# Design review: a nanobody against a LytTR family regulator

The starting design was a nanobody (VHH) directed at a LytTR family transcriptional regulator from Azospirillum doebereinerae.

Target sequence: MKLPLLRGKATVLIDIADVVCLTAQGHYSQATTSSATSLCPLTLAELERRIGLRLFMRVHRKHLVNLRHVDRVDGRWGLHLSGEQKLRIPIGREKVKIVRRLRAV

Starting nanobody: EVQLVESGGGLVQAGGSLRLSCAASGSISNVFNMGWYRQAPGKQRVVVASIFSNGVTLYSNSVKGRFTISRDNAKNTVYLQMNSLKPEDTAVYYCWLLKKGGREYWGQGTQVTVSS

Backbone model:
């Protein structure tokens, strides 16, 4: 499955497996890959409907996370993601247990 | 190669129930998850429910409390029990299987029609 990412005037299709995290940004979503960040012309809500429950999980109102790119959950409800960006994003308390179980899959 | 065969669709009155089945055959090792999408006429395909290889289940907000996904590992079959059906649930329901390596497979779909 592919996502449209804006790069200059062009739209590039990227495999969702290579996307680490999607973050709400105005009317768009910011897509973070292991080495770069690009805009996706879809809202986070639309992305959750299309790619959630399968490989991605909504862990915060502003973040949809690739379960294959979760390194760990810390003791302050922070989710540490893989890749060069070394992102730490907030995670709801109710999501901690299930993210840990799904990371192990 | 993986084949997915859906069954159990049909016509039902609002408030009624249906049970969908998805039988998987072929090279079914290294499964990450299985689940169901649905597509209403003229709309994008959206996720409904998933079941992961370790038994964890996830549901879209629109079906939580009404639908239940389950799996029979001996039969390599995933079920979707759909209760309290609404006209808004009318769609073609597609089963998927996602492998840990990222390869995905889709069924042909089964029609569910909920009349008022």
């Amino acid at each position: 499955m592919k996502l449209p990412l804006l790069r200059g005037k062009a739209t590039v299709l990227i495999d969702i497996a290579d996307v680490v995290c999607l973050t709400a940004q105005g009317h768009y979503s910011q897509a973070t890959t292991s080495s770069a960040t690009s805009l996706c012309p879809l809202t986070l809500a639309e992305l959750e409907r299309r790619i959630g429950l399968r490989l991605f999980m909504r862990v915060h109102r502003k973040h949809l996370v690739n379960l294959r790119h979760v390194d760990r959950v810390d003791g302050r409800w922070g989710l540490h993601l893989s890749g060069e960006q070394k992102l730490r994003i907030p995670i709801g308390r109710e999501k901690v247990k299930i993210v840990r179980r799904l990371r192990a899959v | 190669e993986v084949q997915l065969v859906e069954s159990g669709g049909g016509l039902v009155q609002a408030g009624g129930s249906l049970r969908l089945s998805c039988a998987a055959s072929g090279s079914i090792s290294n499964v990450f998850n299985m689940g169901w999408y649905r597509q209403a006429p003229g709309k994008q395909r959206v996720v409904v429910a998933s079941i992961f290889s370790n038994g964890v289940t996830l549901y879209s907000n629109s079906v939580k409390g009404r639908f239940t996904i389950s799996r029979d590992n001996a039969k390599n079959t995933v079920y979707l029990q759909m209760n309290s059906l609404k006209p808004e649930d009318t769609a073609v329901y597609y089963c998927w299987l996602l492998k840990k390596g990222g390869r995905e497979y889709w069924g042909q779909g089964t029609q569910v029609t909920v009349s008022s």

All structures and binding outcomes described here came from computation, with no experimental measurement. Residues are numbered sequentially along each chain, not by an antibody scheme.

The nanobody engaged the target with its framework as well as its CDR loops. Framework residues Tyr37, Gln44, Val46 and Val47 lay along the target's Arg49 to Arg54 stretch, where a helix gives way to a loop. CDR2 covered a largely hydrophobic surface that included target Leu53, Met57, Leu67, Ile98 and Leu102. CDR1 and CDR3 both reached target Arg54, Arg68 and Val105.

Each step modified the template, meaning the best design up to that point.

## CDR3 at target Arg54

Step 1 changed binder Glu104 to Asp. The glutamate had formed a salt bridge with target Arg54 and a hydrogen bond to the backbone of target Met1. The modelled interface improved, and the variant became the template. Asp104 kept the bridge and rested against the arginine, although the Met1 bond disappeared, as did packing between binder Val47 and target Arg49. The shorter side chain may have held the charge pair with less flexibility.

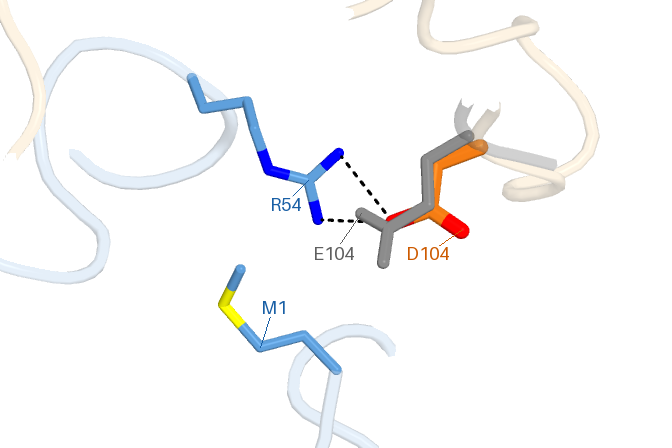
Glu104 to Asp, with the old side chain in gray, the new one in orange, and target Met1 and Arg54 in blue. Here and below, any dashes link polar atoms that lie close in one sampled model; the text goes by what most predictions agree on, which may be fewer bonds.

Step 2 took the same salt-bridging position from Asp104 to Arg. This variant scored far below the template and could not be placed reliably on the target. A positive charge facing target Arg54 probably turned attraction into repulsion.

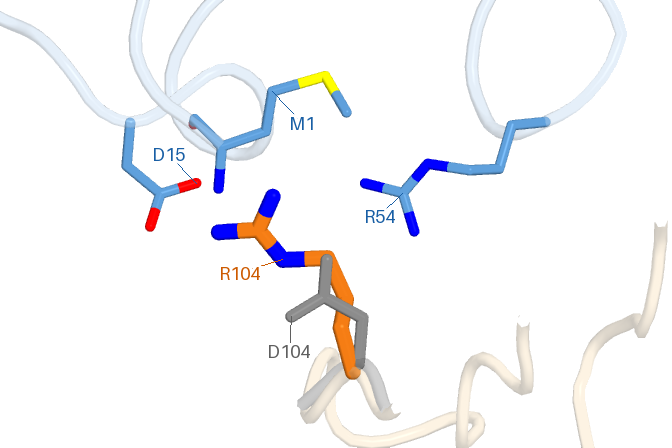
Asp104 to Arg, overlaid on the template's pose near target Met1, Asp15 and Arg54.

## The Arg68 and Val105 patch and the Leu53 loop of the target

Step 3 paired binder Phe32 to Tyr with Gly101 to Thr. The phenylalanine had lain against target Arg68 and Val105, while the glycine only grazed Arg68. The pair was predicted to stabilize the complex, and both replacements joined Asp104 in the template. Tyr32 kept the ring's partners, and Thr101 made no persistent contact. A hydroxyl may suit the polar surroundings of the arginine, but the contacts did not explain the gain or assign it to either replacement.

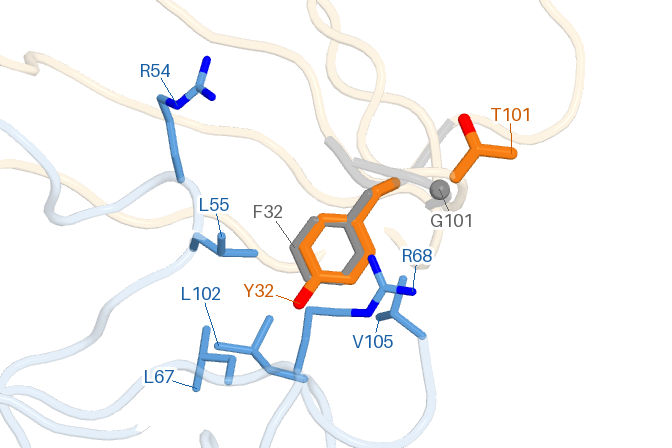
Phe32 to Tyr and Gly101 to Thr, with target Leu55, Arg68 and Val105.

In step 4, the binder replacements were Tyr32 to Ile and Gly102 to Ser. The tyrosine had spanned target Arg68 and Val105, and the glycine had no stable partner. The modelled interface deteriorated sharply. Ile32 retained only Arg68, and Ser102 brushed target Ala17. Binder Tyr37 gained contact with target Arg50, but binder Phe52 and Lys100 lost target Leu67 and Val105, respectively. Removing the ring may have loosened nearby packing, although the serine could also have altered CDR3.

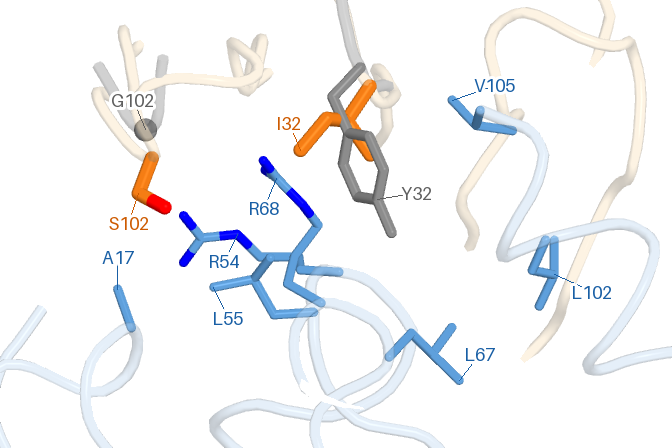
Tyr32 to Ile and Gly102 to Ser, with target Ala17, Arg68 and Val105.

Step 5 combined binder Ser50 to Val with Trp96 to Glu. The serine had touched target Leu53 and hydrogen-bonded to its backbone, and the tryptophan had leaned on target Arg54. The result was expected to be a much weaker binder, and no dependable binding geometry emerged. Valine lacks a hydroxyl, and glutamate, despite complementing arginine in charge, lacks a broad aromatic face. Either loss could have been responsible.

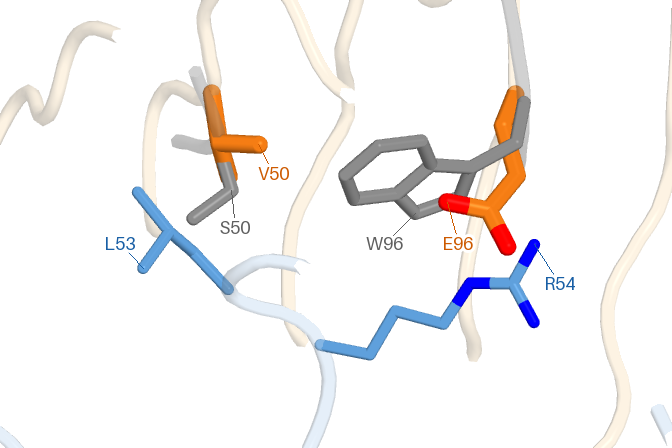
Ser50 to Val and Trp96 to Glu beside target Leu53 and Arg54.

Step 6 tried binder Tyr32 to Ile alongside Leu98 to Ile. The tyrosine had contacted target Arg68 and Val105, and the leucine target Leu55. The variant underperformed badly in silico. Ile32 now met target Leu55 and Val105, while Ile98 only skimmed target Arg54. Binder Asn33 gained a hydrogen bond to the target's Leu53 backbone, but binder Phe52 and Lys100 lost the same contacts as in step 4. Those shared losses suggested a role for Ile32 without isolating it.

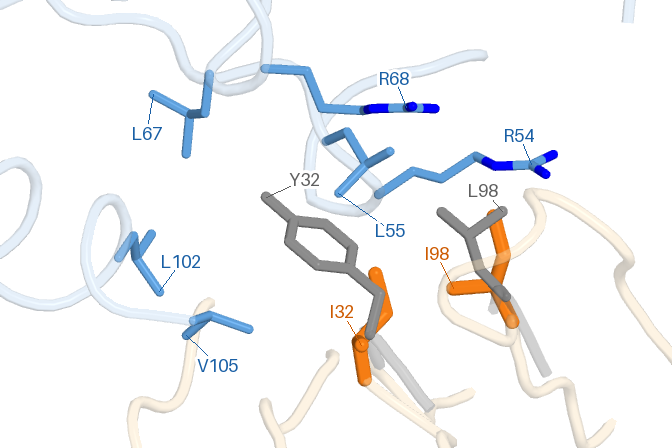
Tyr32 to Ile and Leu98 to Ile, with target Arg54, Leu55, Arg68 and Val105.

## The CDR2 face and its neighbours

Step 7 changed binder Val56 to Trp, at a site nestled against target Ile98, Arg101 and Leu102. The replacement was predicted to destabilize the complex severely, and the nanobody's placement became uncertain. An indole was probably too large for the space against this helix.

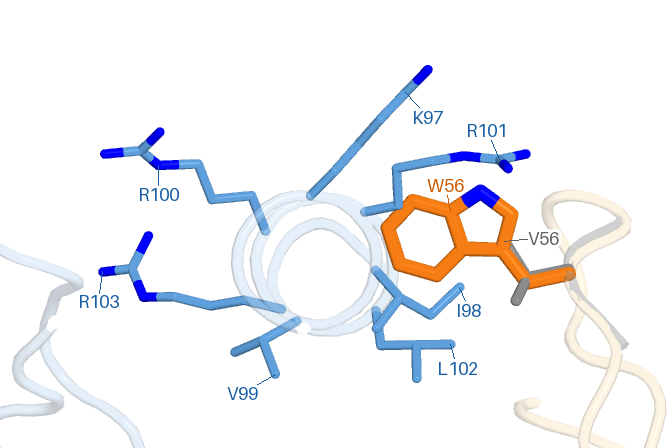
Val56 to Trp, overlaid on the template's pose beside target Ile98, Arg101 and Leu102.

Binder Ser50 to Tyr and Trp96 to Phe made up step 8, altering the residues that met target Leu53 and Arg54, respectively. This design scored well below the template and had no well-defined bound arrangement. Tyrosine may have crowded the target loop, and the smaller ring at binder position 96 may have covered the arginine less well.

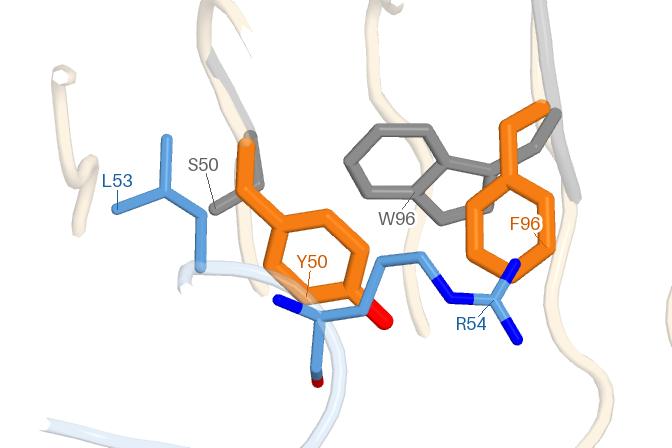
Ser50 to Tyr and Trp96 to Phe, overlaid on the template's pose at target Leu53 and Arg54.

Step 9 introduced binder Tyr32 to Asp and Phe52 to Leu. Both rings had touched target Val105, with the tyrosine also on target Arg68 and the phenylalanine on target Leu67 and Leu102. A far weaker binder was predicted, with no trustworthy model of its contacts. Any attraction between aspartate and Arg68 apparently failed to make up for the lost aromatic surface.

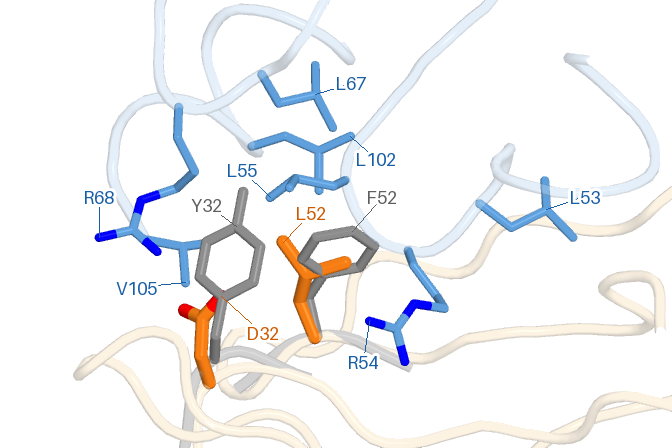
Tyr32 to Asp and Phe52 to Leu, overlaid on the template's pose near target Leu67, Arg68, Leu102 and Val105.

Step 10 made a single binder replacement, Tyr32 to Ser, opposite target Arg68 and Val105. The modelled interface deteriorated greatly, leaving the binding mode unresolved. Because serine keeps a hydroxyl but lacks the ring, this was the most direct evidence that the ring's reach and packing mattered.

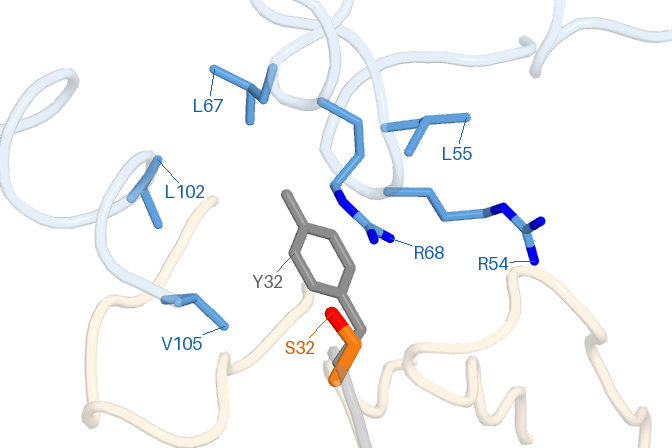
Tyr32 to Ser, overlaid on the template's pose near target Arg68 and Val105.

Step 11 coupled binder Tyr32 to Leu, at the same patch, with Leu58 to Ile. Leu58 had sat against target Leu53, Met57 and Leu102. In silico, the pair underperformed by a wide margin. Leu32 kept only target Val105, and Ile58 only target Leu53. Binder Phe52 lost target Leu67 and Val105, though binder Val47 regained its packing with target Arg49. Thinner hydrophobic coverage was a likely cause.

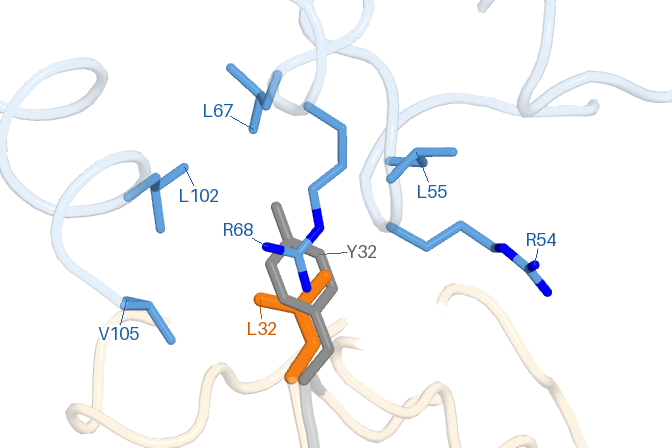
Tyr32 to Leu, with target Leu67, Arg68 and Val105.

In step 12, binder Tyr32 to Arg came with Asp104 to Glu. The tyrosine had covered target Arg68 and Val105, and the aspartate had paired with target Arg54. The variant scored far below the template. Glu104 preserved the salt bridge, but Arg32 touched only Val105, and binder Phe52 and Val56 lost target Leu67 and Ile98, respectively. Repulsion from target Arg68 may have added to the cost of undoing step 1.

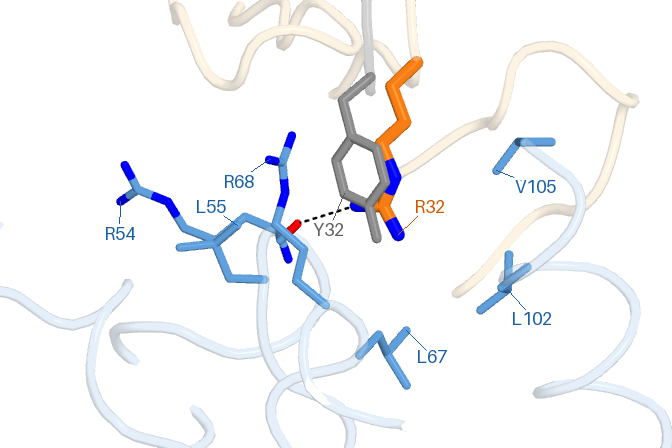
Tyr32 to Arg, with target Arg54, Leu67, Arg68 and Val105.

Step 13 changed binder Ser50 to Trp, where the hydroxyl had bonded to the target's Leu53 backbone. Strong destabilization of the complex was predicted, and no convincing placement was found. Together with steps 5 and 8, this suggested a tight site suited to a small hydrogen-bonding side chain.

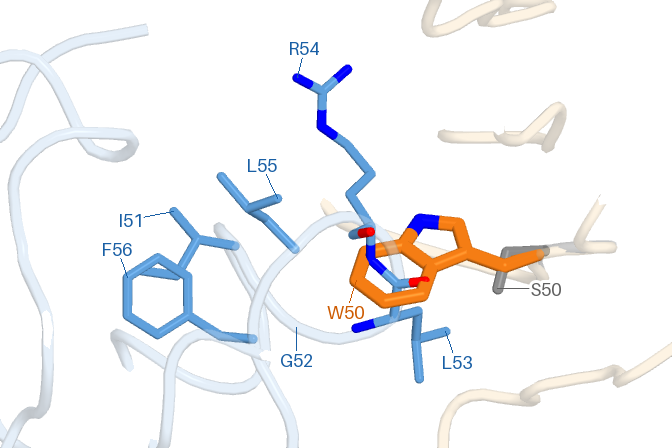
Ser50 to Trp, overlaid on the template's pose along target Gly52, Leu53 and Arg54.

Step 14 joined binder Tyr32 to Ile with Leu58 to Val. The former site had faced target Arg68 and Val105, the latter target Leu53, Met57 and Leu102. This design was expected to bind much more weakly, and its contacts could not be assigned with confidence. Shrinking both side chains plausibly removed too much packing surface.

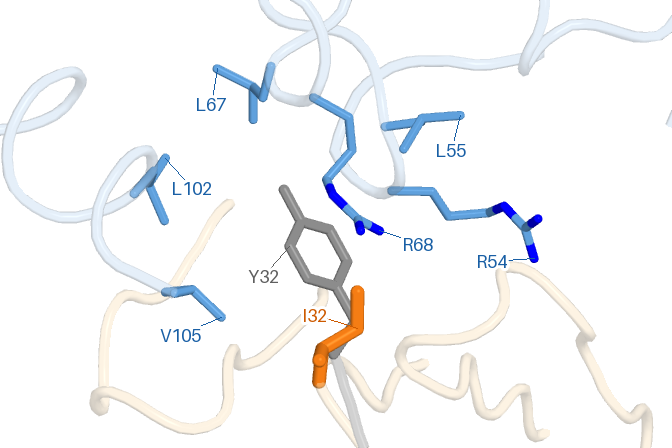
Tyr32 to Ile, overlaid on the template's pose near target Arg68, Leu102 and Val105.

## CDR2 at the target's C-terminal end

Step 15 changed binder Asn54 to Ile. The asparagine had hydrogen-bonded to the backbone of target Arg101 and touched target Val105. The modelled interface deteriorated markedly, with no reliable orientation for the nanobody. Isoleucine's side chain cannot make that bond, and its branching may also have strained the CDR2 turn.

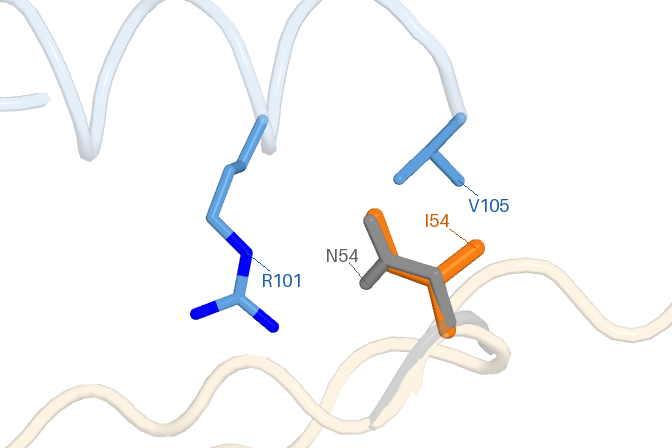
Asn54 to Ile, overlaid on the template's pose beside target Arg101 and Val105.

Step 16 combined binder Phe52 to Tyr with Lys99 to Tyr. The phenylalanine had rested on target Leu67, Leu102 and Val105, while the lysine made glancing contact with target Arg68. The variant substantially underperformed the template in silico. Tyr52 gained a hydrogen bond to the target's Leu53 backbone but lost Leu67, and Tyr99 stayed peripheral. Burying a hydroxyl among leucines may have cost more than the bond returned, though an effect of Tyr99 could not be excluded.

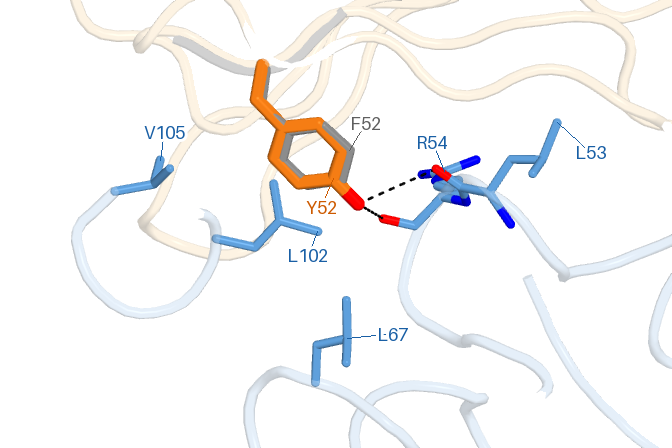
Phe52 to Tyr among target Leu53, Leu67, Leu102 and Val105.

## The whole interface

The best design was the template from step 3, carrying Phe32 to Tyr, Gly101 to Thr and Glu104 to Asp. It scored far above the starting nanobody, and its interface was predicted with confidence.

Final nanobody: EVQLVESGGGLVQAGGSLRLSCAASGSISNVYNMGWYRQAPGKQRVVVASIFSNGVTLYSNSVKGRFTISRDNAKNTVYLQMNSLKPEDTAVYYCWLLKKTGRDYWGQGTQVTVSS

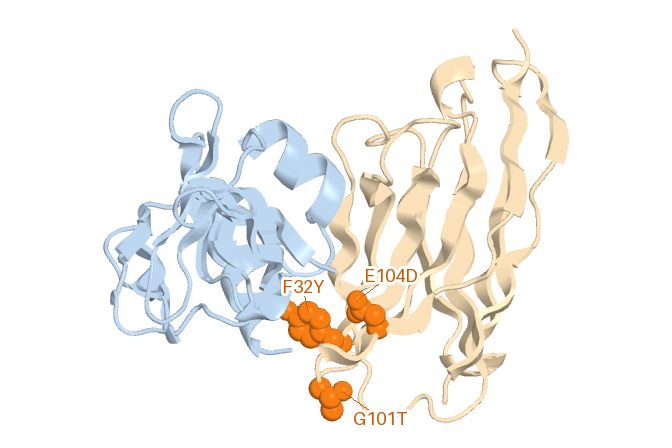
The final complex, with the target in pale blue, the binder in pale orange, and side chains that differ from the start as orange spheres.

The predictions favored an acidic residue at binder position 104, preferably Asp, facing target Arg54. They also favored an aromatic ring at binder position 32, spanning target Arg68 and Val105. In CDR2, the preferred pattern used small polar side chains, Ser50 and Asn54, to bond to the target backbone, with binder Phe52, Val56 and Leu58 covering the hydrophobic surface around target Leu102. Binder Trp96 and Leu98 supplied packing at target Arg54 and Leu55.

Support for binder Phe52, Leu58, Trp96 and Leu98 was less direct, since each was replaced only alongside another residue. Binder Asn33, Val47 and Lys100 contributed hydrogen bonds involving backbone atoms and were never varied.

On the binder, the predictions argued against a positive charge at position 104, loss of the ring at 32, bulky side chains at 50 or 56, and a branched hydrophobic residue in place of Asn54.